# Shaping a nanobody against adenosylcobinamide kinase

The target is adenosylcobinamide kinase from Eubacteriales, an enzyme of vitamin B12 biosynthesis.

Target sequence, possibly a single domain: MILITGGSFQGKTEFAVMRFPERERIVHFEEQVRDWIREGLDPICQTERLVKEHPDSVVVIDEIGSGIVPMNQEERIWREAVGRAGCKIAESAVEVYRVMSGIGIRIK

Starting nanobody: QLQLVESGGGLVQAGGSMRLSCAASGSTSSDDSGWHRQAPGKQRELVAAIVEGRTIYDDSVKGRFTISRDNTKNTVYLQMNSLKVEDTAVYYCARYGDVIVLRLYWGQGTQVTVSS

Predicted complex (target, then binder):
């Protein structure tokens, strides 16, 4: 599994396509986590299932816990869940990249 | 089931032009599309892609090739201009499907041969 993270609009998906052009992709994973929460599913259990079923995929996640943002409870639950799911993916990933301004830096 | 039908390949003289087409039958959950090529004895490589509405090109084809999509026909094109002998390869279209995991679906390939 490959994890690609970074801020919104930093070119993460383009980096994923250029670097790993023939791999399956899971893009906007932070929004998938939001959908699971709204469906009443446990996002950590769902993440563990994806890691098991798609061990060779590239996962793209926005860093949504960066910055100072006052948030309602739903946004706090979502942000915490994305952080925990990202950690679960990073544990299984053979490579982890952070993308900033279109430039990918390998951090694992 | 997603099925991809490529057309437009063949023999062309160096400096010439050719347009490849890839029509999809079936549903796709993503507008993401791509063209890859495999030259004899080489690994398949990305040529061009449309990713979230943006185009990406391999450096070897920038300025010569153009990827485009006609959503009303569910068809992706590769316009190839100023063709070179090194562009000779089997060209595969790729489309992305499914809901959560974007998997690559491949066409059968179409041969492009550029003669000097």
């Amino acid at each position: 599994m490959i994890l690609i993270t970074g801020g919104s609009f930093q070119g993460k998906t383009e980096f994923a396509v250029m670097r790993f052009p023939e791999r399956e992709r899971i893009v906007h994973f932070e929004e998938q986590v939001r959908d699971w929460i709204r469906e009443g599913l446990d996002p950590i259990c769902q993440t563990e299932r994806l890691v098991k079923e798609h061990p060779d995929s590239v996962v793209v996640i926005d860093e949504i816990g960066s910055g100072i943002v006052p948030m309602n409870q739903e946004e706090r639950i979502w942000r915490e869940a994305v952080g925990r799911a990202g950690c679960k993916i990073a544990e299984s990933a053979v490579e982890v990249y952070r993308v900033m301004s279109g430039i990918g830096i390998r951090i694992k | 089931q997603l099925q991809l039908v490529e057309s437009g390949g063949g023999l062309v003289q160096a400096g010439g032009s050719m347009r490849l087409s890839c029509a999809a039958s079936g549903s796709t959950s993503s507008d993401d599309s791509g063209w890859h090529r495999q030259a004899p004895g080489k690994q398949r490589e990305l040529v061009a892609a449309i990713v979230e509405g943006r185009t990406i090109y391999d450096d070897s084809v920038k300025g010569r090739f153009t990827i485009s999509r006609d959503n009303t026909k569910n068809t992706v094109y590769l316009q190839m201009n100023s063709l070179k002998v090194e562009d000779t390869a089997v060209y595969y279209c790729a489309r992305y499907g499914d809901v959560i995991v974007l998997r690559l679906y491949w066409g059968q390939g179409t041969q492009v041969t550029v003669s000097s």

The site spans helices and loops, mixing nonpolar residues (Val17, Met18, Pro21, Ile26, Leu50) with charged ones (Glu14, Glu22, Glu24, Arg25). The 116-residue nanobody meets it mainly through its framework and two binding loops, CDR2 and CDR3. Numbering is sequential along each chain and follows no antibody scheme.

All structures and binding outcomes here are computed, not measured. Each step alters the running best, initially the starting nanobody, and only improvements carry forward.

## 1. What do leucine in place of Arg54 and methionine in place of Tyr96 do?

Prediction: Computed binding is about the same, so neither is kept. In CDR2, leucine gives up a salt bridge to the target's Glu14. In CDR3, methionine rests against the target's Arg25 as tyrosine did, while the binder's Leu102 loses some packing. The salt bridge may be dispensable, unless methionine offsets its loss.

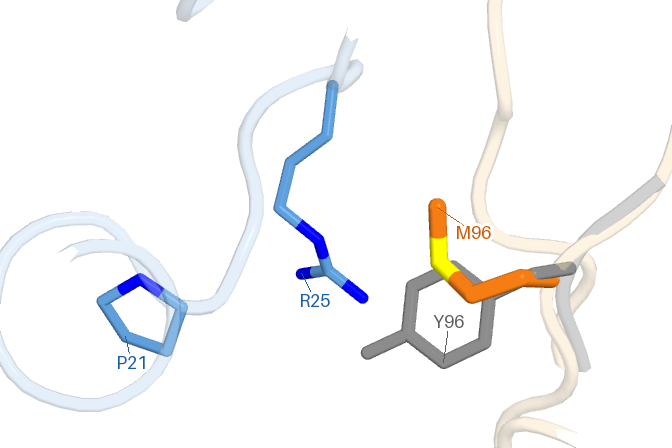
Methionine in place of Tyr96 near target Pro21 and Arg25, with the old side chain gray, the new one orange and target residues blue. These views use one predicted model apiece and draw its polar contacts as dashes; the text goes by what most predictions agree on, which may be fewer bonds.

## 2. How does tryptophan in place of Val51 fare?

Prediction: The design is predicted to bind far worse. This CDR2 valine sits against the target's helical Thr13 and Val17. With tryptophan, no reliable complex emerges, perhaps because the bulky rings cannot fit there.

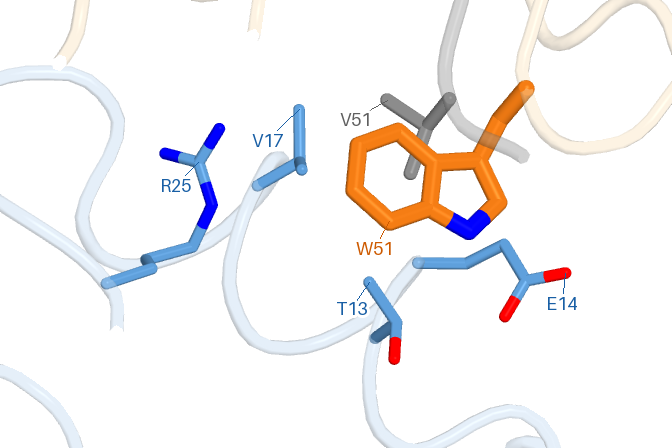
Tryptophan in place of Val51, with target Thr13, Glu14, Val17 and Arg25.

## 3. What about asparagine in place of Asp32?

Prediction: The calculation strongly disfavors it. Asp32 in CDR1 only grazes the target's Arg25, yet neutralizing it leaves the nanobody's placement uncertain. Its charge may attract the arginine or support the loop, but direct contacts do not explain so large a loss.

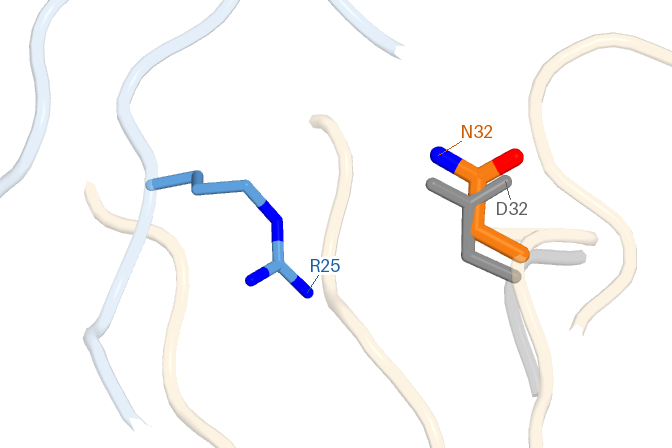
Asparagine in place of Asp32, with target Arg25.

## 4. What comes of threonine in place of Ile56 and tyrosine in place of Val101?

Prediction: The pair underperforms badly in silico. Ile56 in CDR2 ordinarily covers the target's Glu14, Val17 and Met18, while Val101 in CDR3 nestles among the target's Glu24, Ile26 and His54. The variant has no dependable binding geometry, and either added polarity at 56 or added bulk at 101 could be responsible.

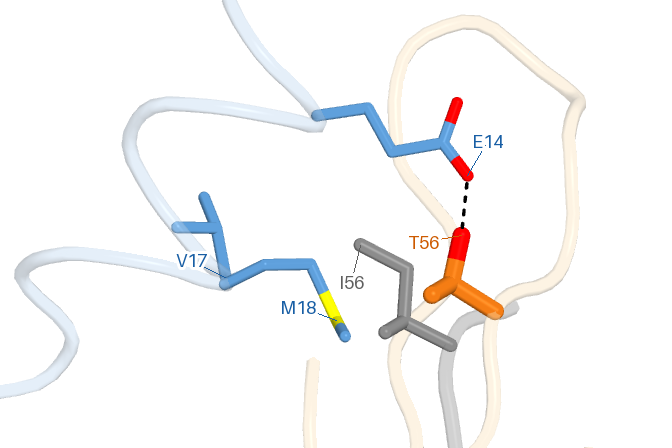
Threonine in place of Ile56, with target Glu14, Val17 and Met18.

## 5. How do aspartate in place of Glu52 and proline in place of Tyr96 fare?

Prediction: Modelled binding is weaker. Glu52 in CDR2 lies against the target's Thr13 and hydrogen-bonds to its His28, whereas the shorter aspartate hardly reaches either. Proline loses contact with the target's Arg25, and the binder's Arg103 loses its salt bridge to target Glu24. Either change could account for the decline.

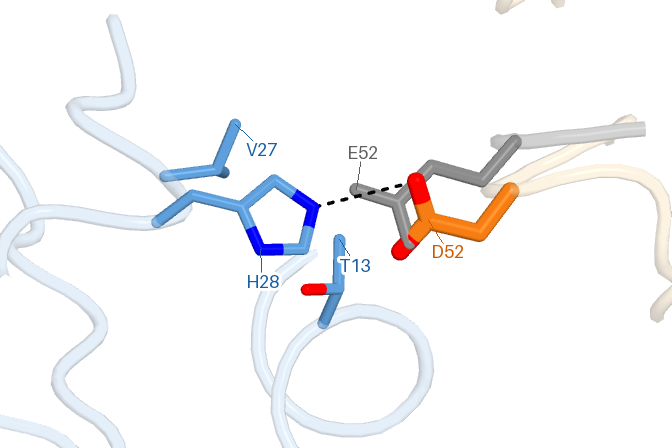
Aspartate in place of Glu52, with target Thr13, Val27 and His28.

## 6. What do alanine in place of Ser33 and aspartate in place of Tyr96 do?

Prediction: The design is predicted to bind better, and both changes enter the running best. Where tyrosine simply leaned on the target's Arg25, aspartate forms a salt bridge. That charge pairing is a plausible cause, although position 33 in CDR1, without lasting target contact before or after, could help indirectly. Elsewhere, the target's Glu14 gains contact with the binder's Val51 but also lies near its similarly charged Glu52.

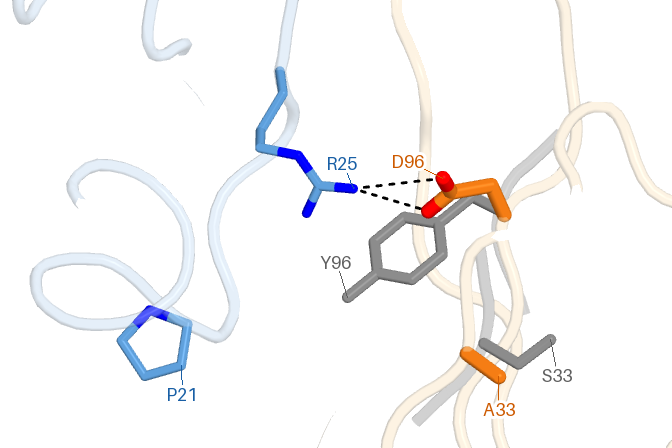
Aspartate in place of Tyr96 and alanine in place of Ser33, with target Pro21 and Arg25.

## 7. What happens with glycine in place of Asp98?

Prediction: The change is computed to be favorable and is kept. Neither residue at this CDR3 position steadily touches the target, but the binder's Ile100 now reaches target Leu50. Glycine's flexibility may let the loop settle closer.

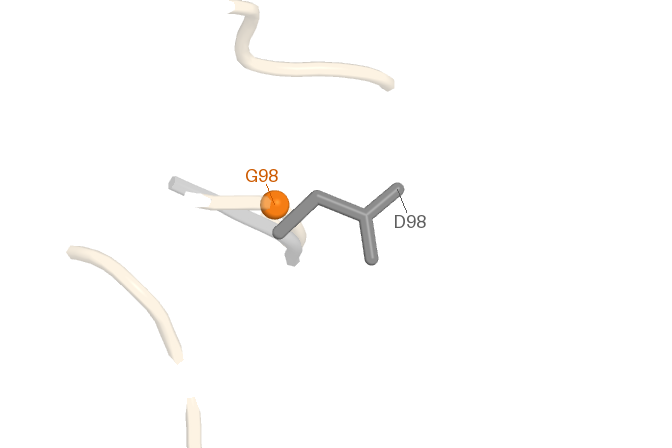
Glycine in place of Asp98, with no target residue close enough to draw.

## 8. What about proline in place of Ser29?

Prediction: It underperforms the running best in silico. This CDR1 position has no sustained target contact in either form, so contacts offer no explanation. Proline may restrict the backbone awkwardly.

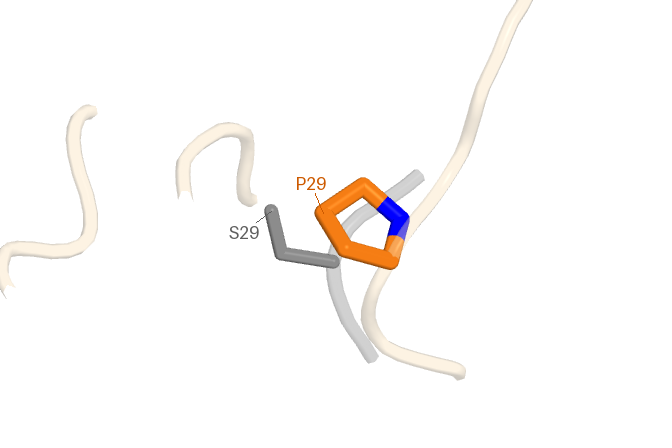
Proline in place of Ser29, with no target residue close enough to draw.

## 9. How does histidine in place of Val101 fare?

Prediction: Computed binding is much weaker. Valine's fit among the target's Glu24, Ile26 and His54 gives way to glancing contact with Arg25 and Ile26, and the binder's Ile100 loses target Leu50. The larger, more polar ring seems to dislodge this stretch of CDR3.

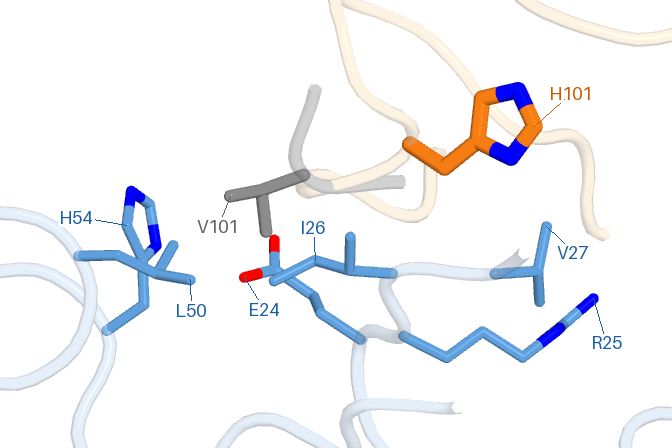
Histidine in place of Val101, with target Glu24, Arg25, Ile26, Leu50 and His54.

## 10. What comes of threonine in place of Glu52 and tryptophan in place of Tyr57?

Prediction: These CDR2 changes are heavily disfavored by the calculation. No trustworthy bound structure results. Threonine may be too short to keep glutamate's hydrogen bond to the target's His28, while tryptophan adds bulk where tyrosine only brushed target Met18. Their effects cannot be separated.

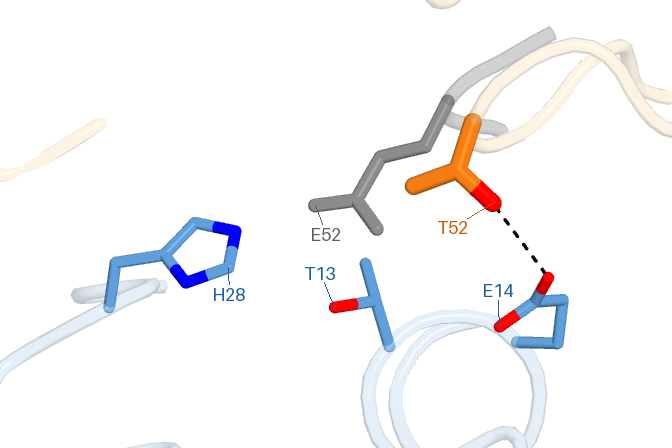
Threonine in place of Glu52, with target Thr13, Glu14 and His28.

## 11. What does alanine in place of Ile100 do?

Prediction: The nanobody is expected to bind far worse. Isoleucine presses against the target's Gln32 and Leu50, but alanine's lone methyl group only skims the surface. Lost nonpolar packing in CDR3 is the likely cost.

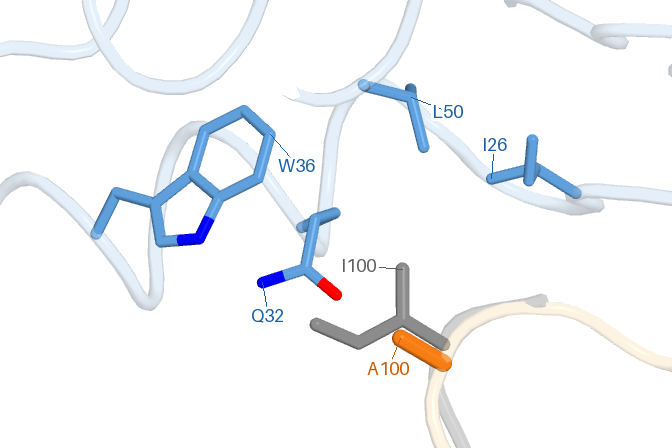
Alanine in place of Ile100, with target Ile26, Gln32, Trp36 and Leu50.

## 12. What happens with glutamate in place of Asp96?

Prediction: The calculation finds little difference, and aspartate stays. Both acids form a salt bridge to the target's Arg25, suggesting that charge matters more than exact length here.

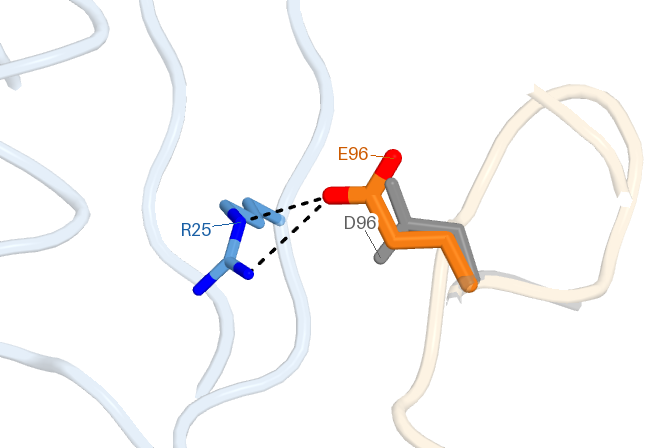
Glutamate in place of Asp96, with target Arg25.

## 13. How does aspartate in place of Glu52 fare on its own?

Prediction: It is computed to be very unfavorable. Aspartate hydrogen-bonds to the target's Thr13 and His28, but no longer has glutamate's packing against Thr13. The contacts alone do not explain the size of the loss. Perhaps the shorter side chain makes those bonds only by straining CDR2.

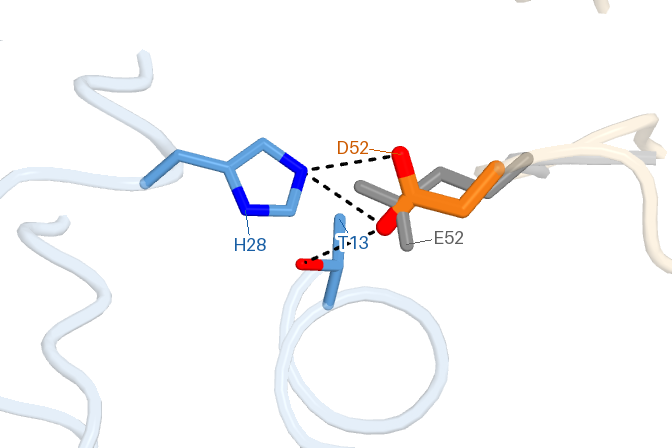
Aspartate in place of Glu52, with target Thr13 and His28.

## 14. What about valine in place of Gly97?

Prediction: Modelled binding is stronger, and Val97 joins the running best. Neither residue holds a contact with the target, so the cause is unclear. Valine may steady CDR3 by limiting backbone motion beside the binder's Asp96.

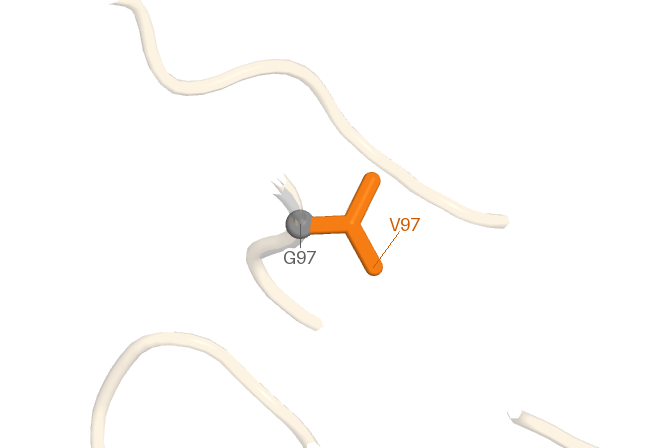
Valine in place of Gly97, with no target residue close enough to draw.

## 15. What does phenylalanine in place of Ile100 do?

Prediction: The two perform about equally in silico, so isoleucine remains. The ring keeps the target's Gln32 and Leu50 and adds Ile26, Phe29 and Trp36, while the binder's framework His36 loses target Pro21. The patch appears to accept a larger hydrophobic group without rewarding it.

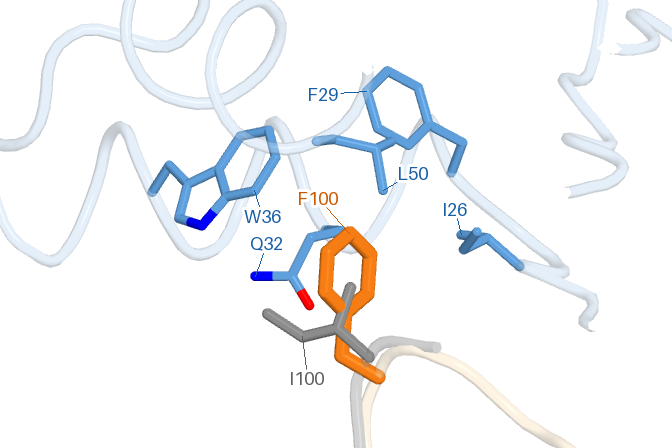
Phenylalanine in place of Ile100, with target Ile26, Phe29, Gln32, Trp36 and Leu50.

## 16. How do serine in place of Glu52 and tyrosine in place of Val101 fare?

Prediction: Together they make predicted binding far weaker. Serine loses the target's Thr13 and His28. Tyrosine trades target Ile26 for Leu50, which the binder's Ile100 no longer touches, and framework Leu46 parts from target Pro21. Short reach at 52, crowding at 101 or both may be to blame.

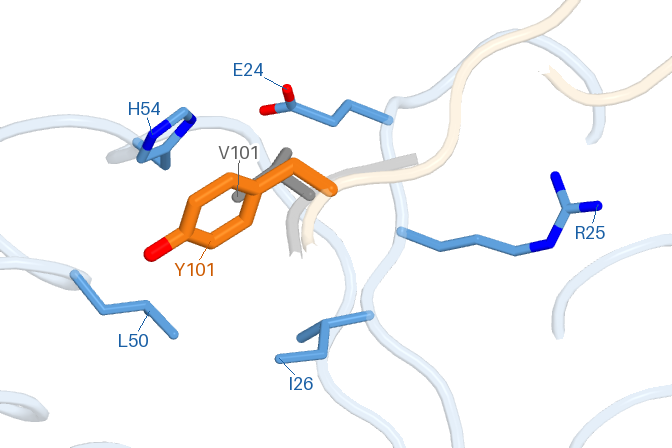
Tyrosine in place of Val101, with target Glu24, Ile26, Leu50 and His54.

## 17. What happens with aspartate in place of Ile56?

Prediction: Computed binding is essentially unchanged, and isoleucine is retained. Aspartate still meets the target's Met18, but loses Val17 and sits near the like charge of Glu14. The binder's Arg54 gains packing against that glutamate, which may compensate.

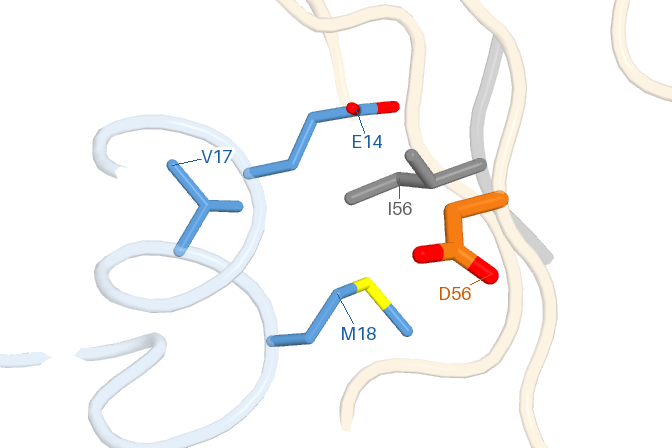
Aspartate in place of Ile56, with target Glu14, Val17 and Met18.

## 18. What about arginine in place of Ile100?

Prediction: The calculation disfavors it. Arginine keeps contact with the target's Gln32 and forms a salt bridge to its Glu39, but abandons Leu50. The new charge pair apparently cannot repay the lost hydrophobic contact.

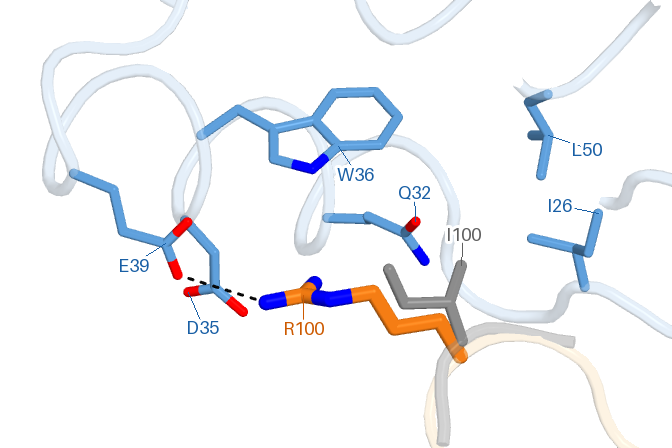
Arginine in place of Ile100, with target Gln32, Trp36, Glu39 and Leu50.

## The resulting design

The overall best comes from step 14 and is predicted to bind far better than the start, with a confidently modelled interface. It carries alanine in place of Ser33, aspartate in place of Tyr96, valine in place of Gly97 and glycine in place of Asp98.

Final sequence: QLQLVESGGGLVQAGGSMRLSCAASGSTSSDDAGWHRQAPGKQRELVAAIVEGRTIYDDSVKGRFTISRDNTKNTVYLQMNSLKVEDTAVYYCARDVGVIVLRLYWGQGTQVTVSS

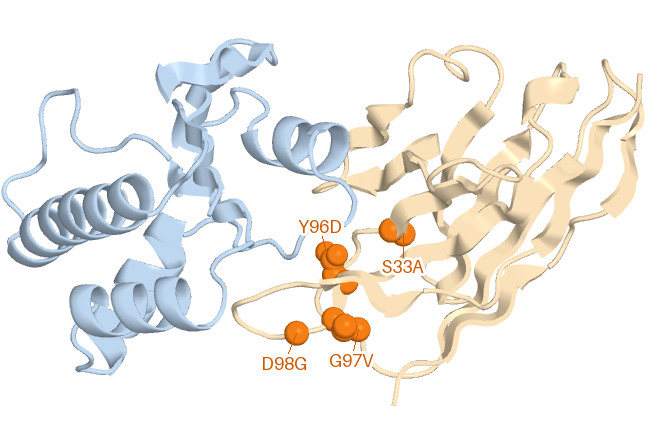
The final complex, with the target pale blue, the binder pale orange and side chains that differ from the start as orange spheres.

## What this target wants from a binder

In CDR3, the predictions favor either acid at 96 facing the target's Arg25, a substantial hydrophobic side chain at 100 against target Gln32 and Leu50, and compact valine at 101. The binder's Val97 and Gly98 also help, probably through loop shape.

In CDR2, they favor small, nonpolar Val51 against the target's helix and the full reach of Glu52 toward target His28, while 54 and 56 appear more forgiving. The modelled interface also includes a backbone hydrogen bond from binder Leu102 to target Arg25, and framework His36, Arg44, Leu46 and Trp106 around target Pro21 and Glu22, though no step varies these binder residues.

The calculations argue against tryptophan at 51, shorter residues at 52, alanine or arginine at 100, and histidine or possibly other rings at 101. They also favor keeping Ser29 and Asp32 in CDR1, despite how little either touches the target.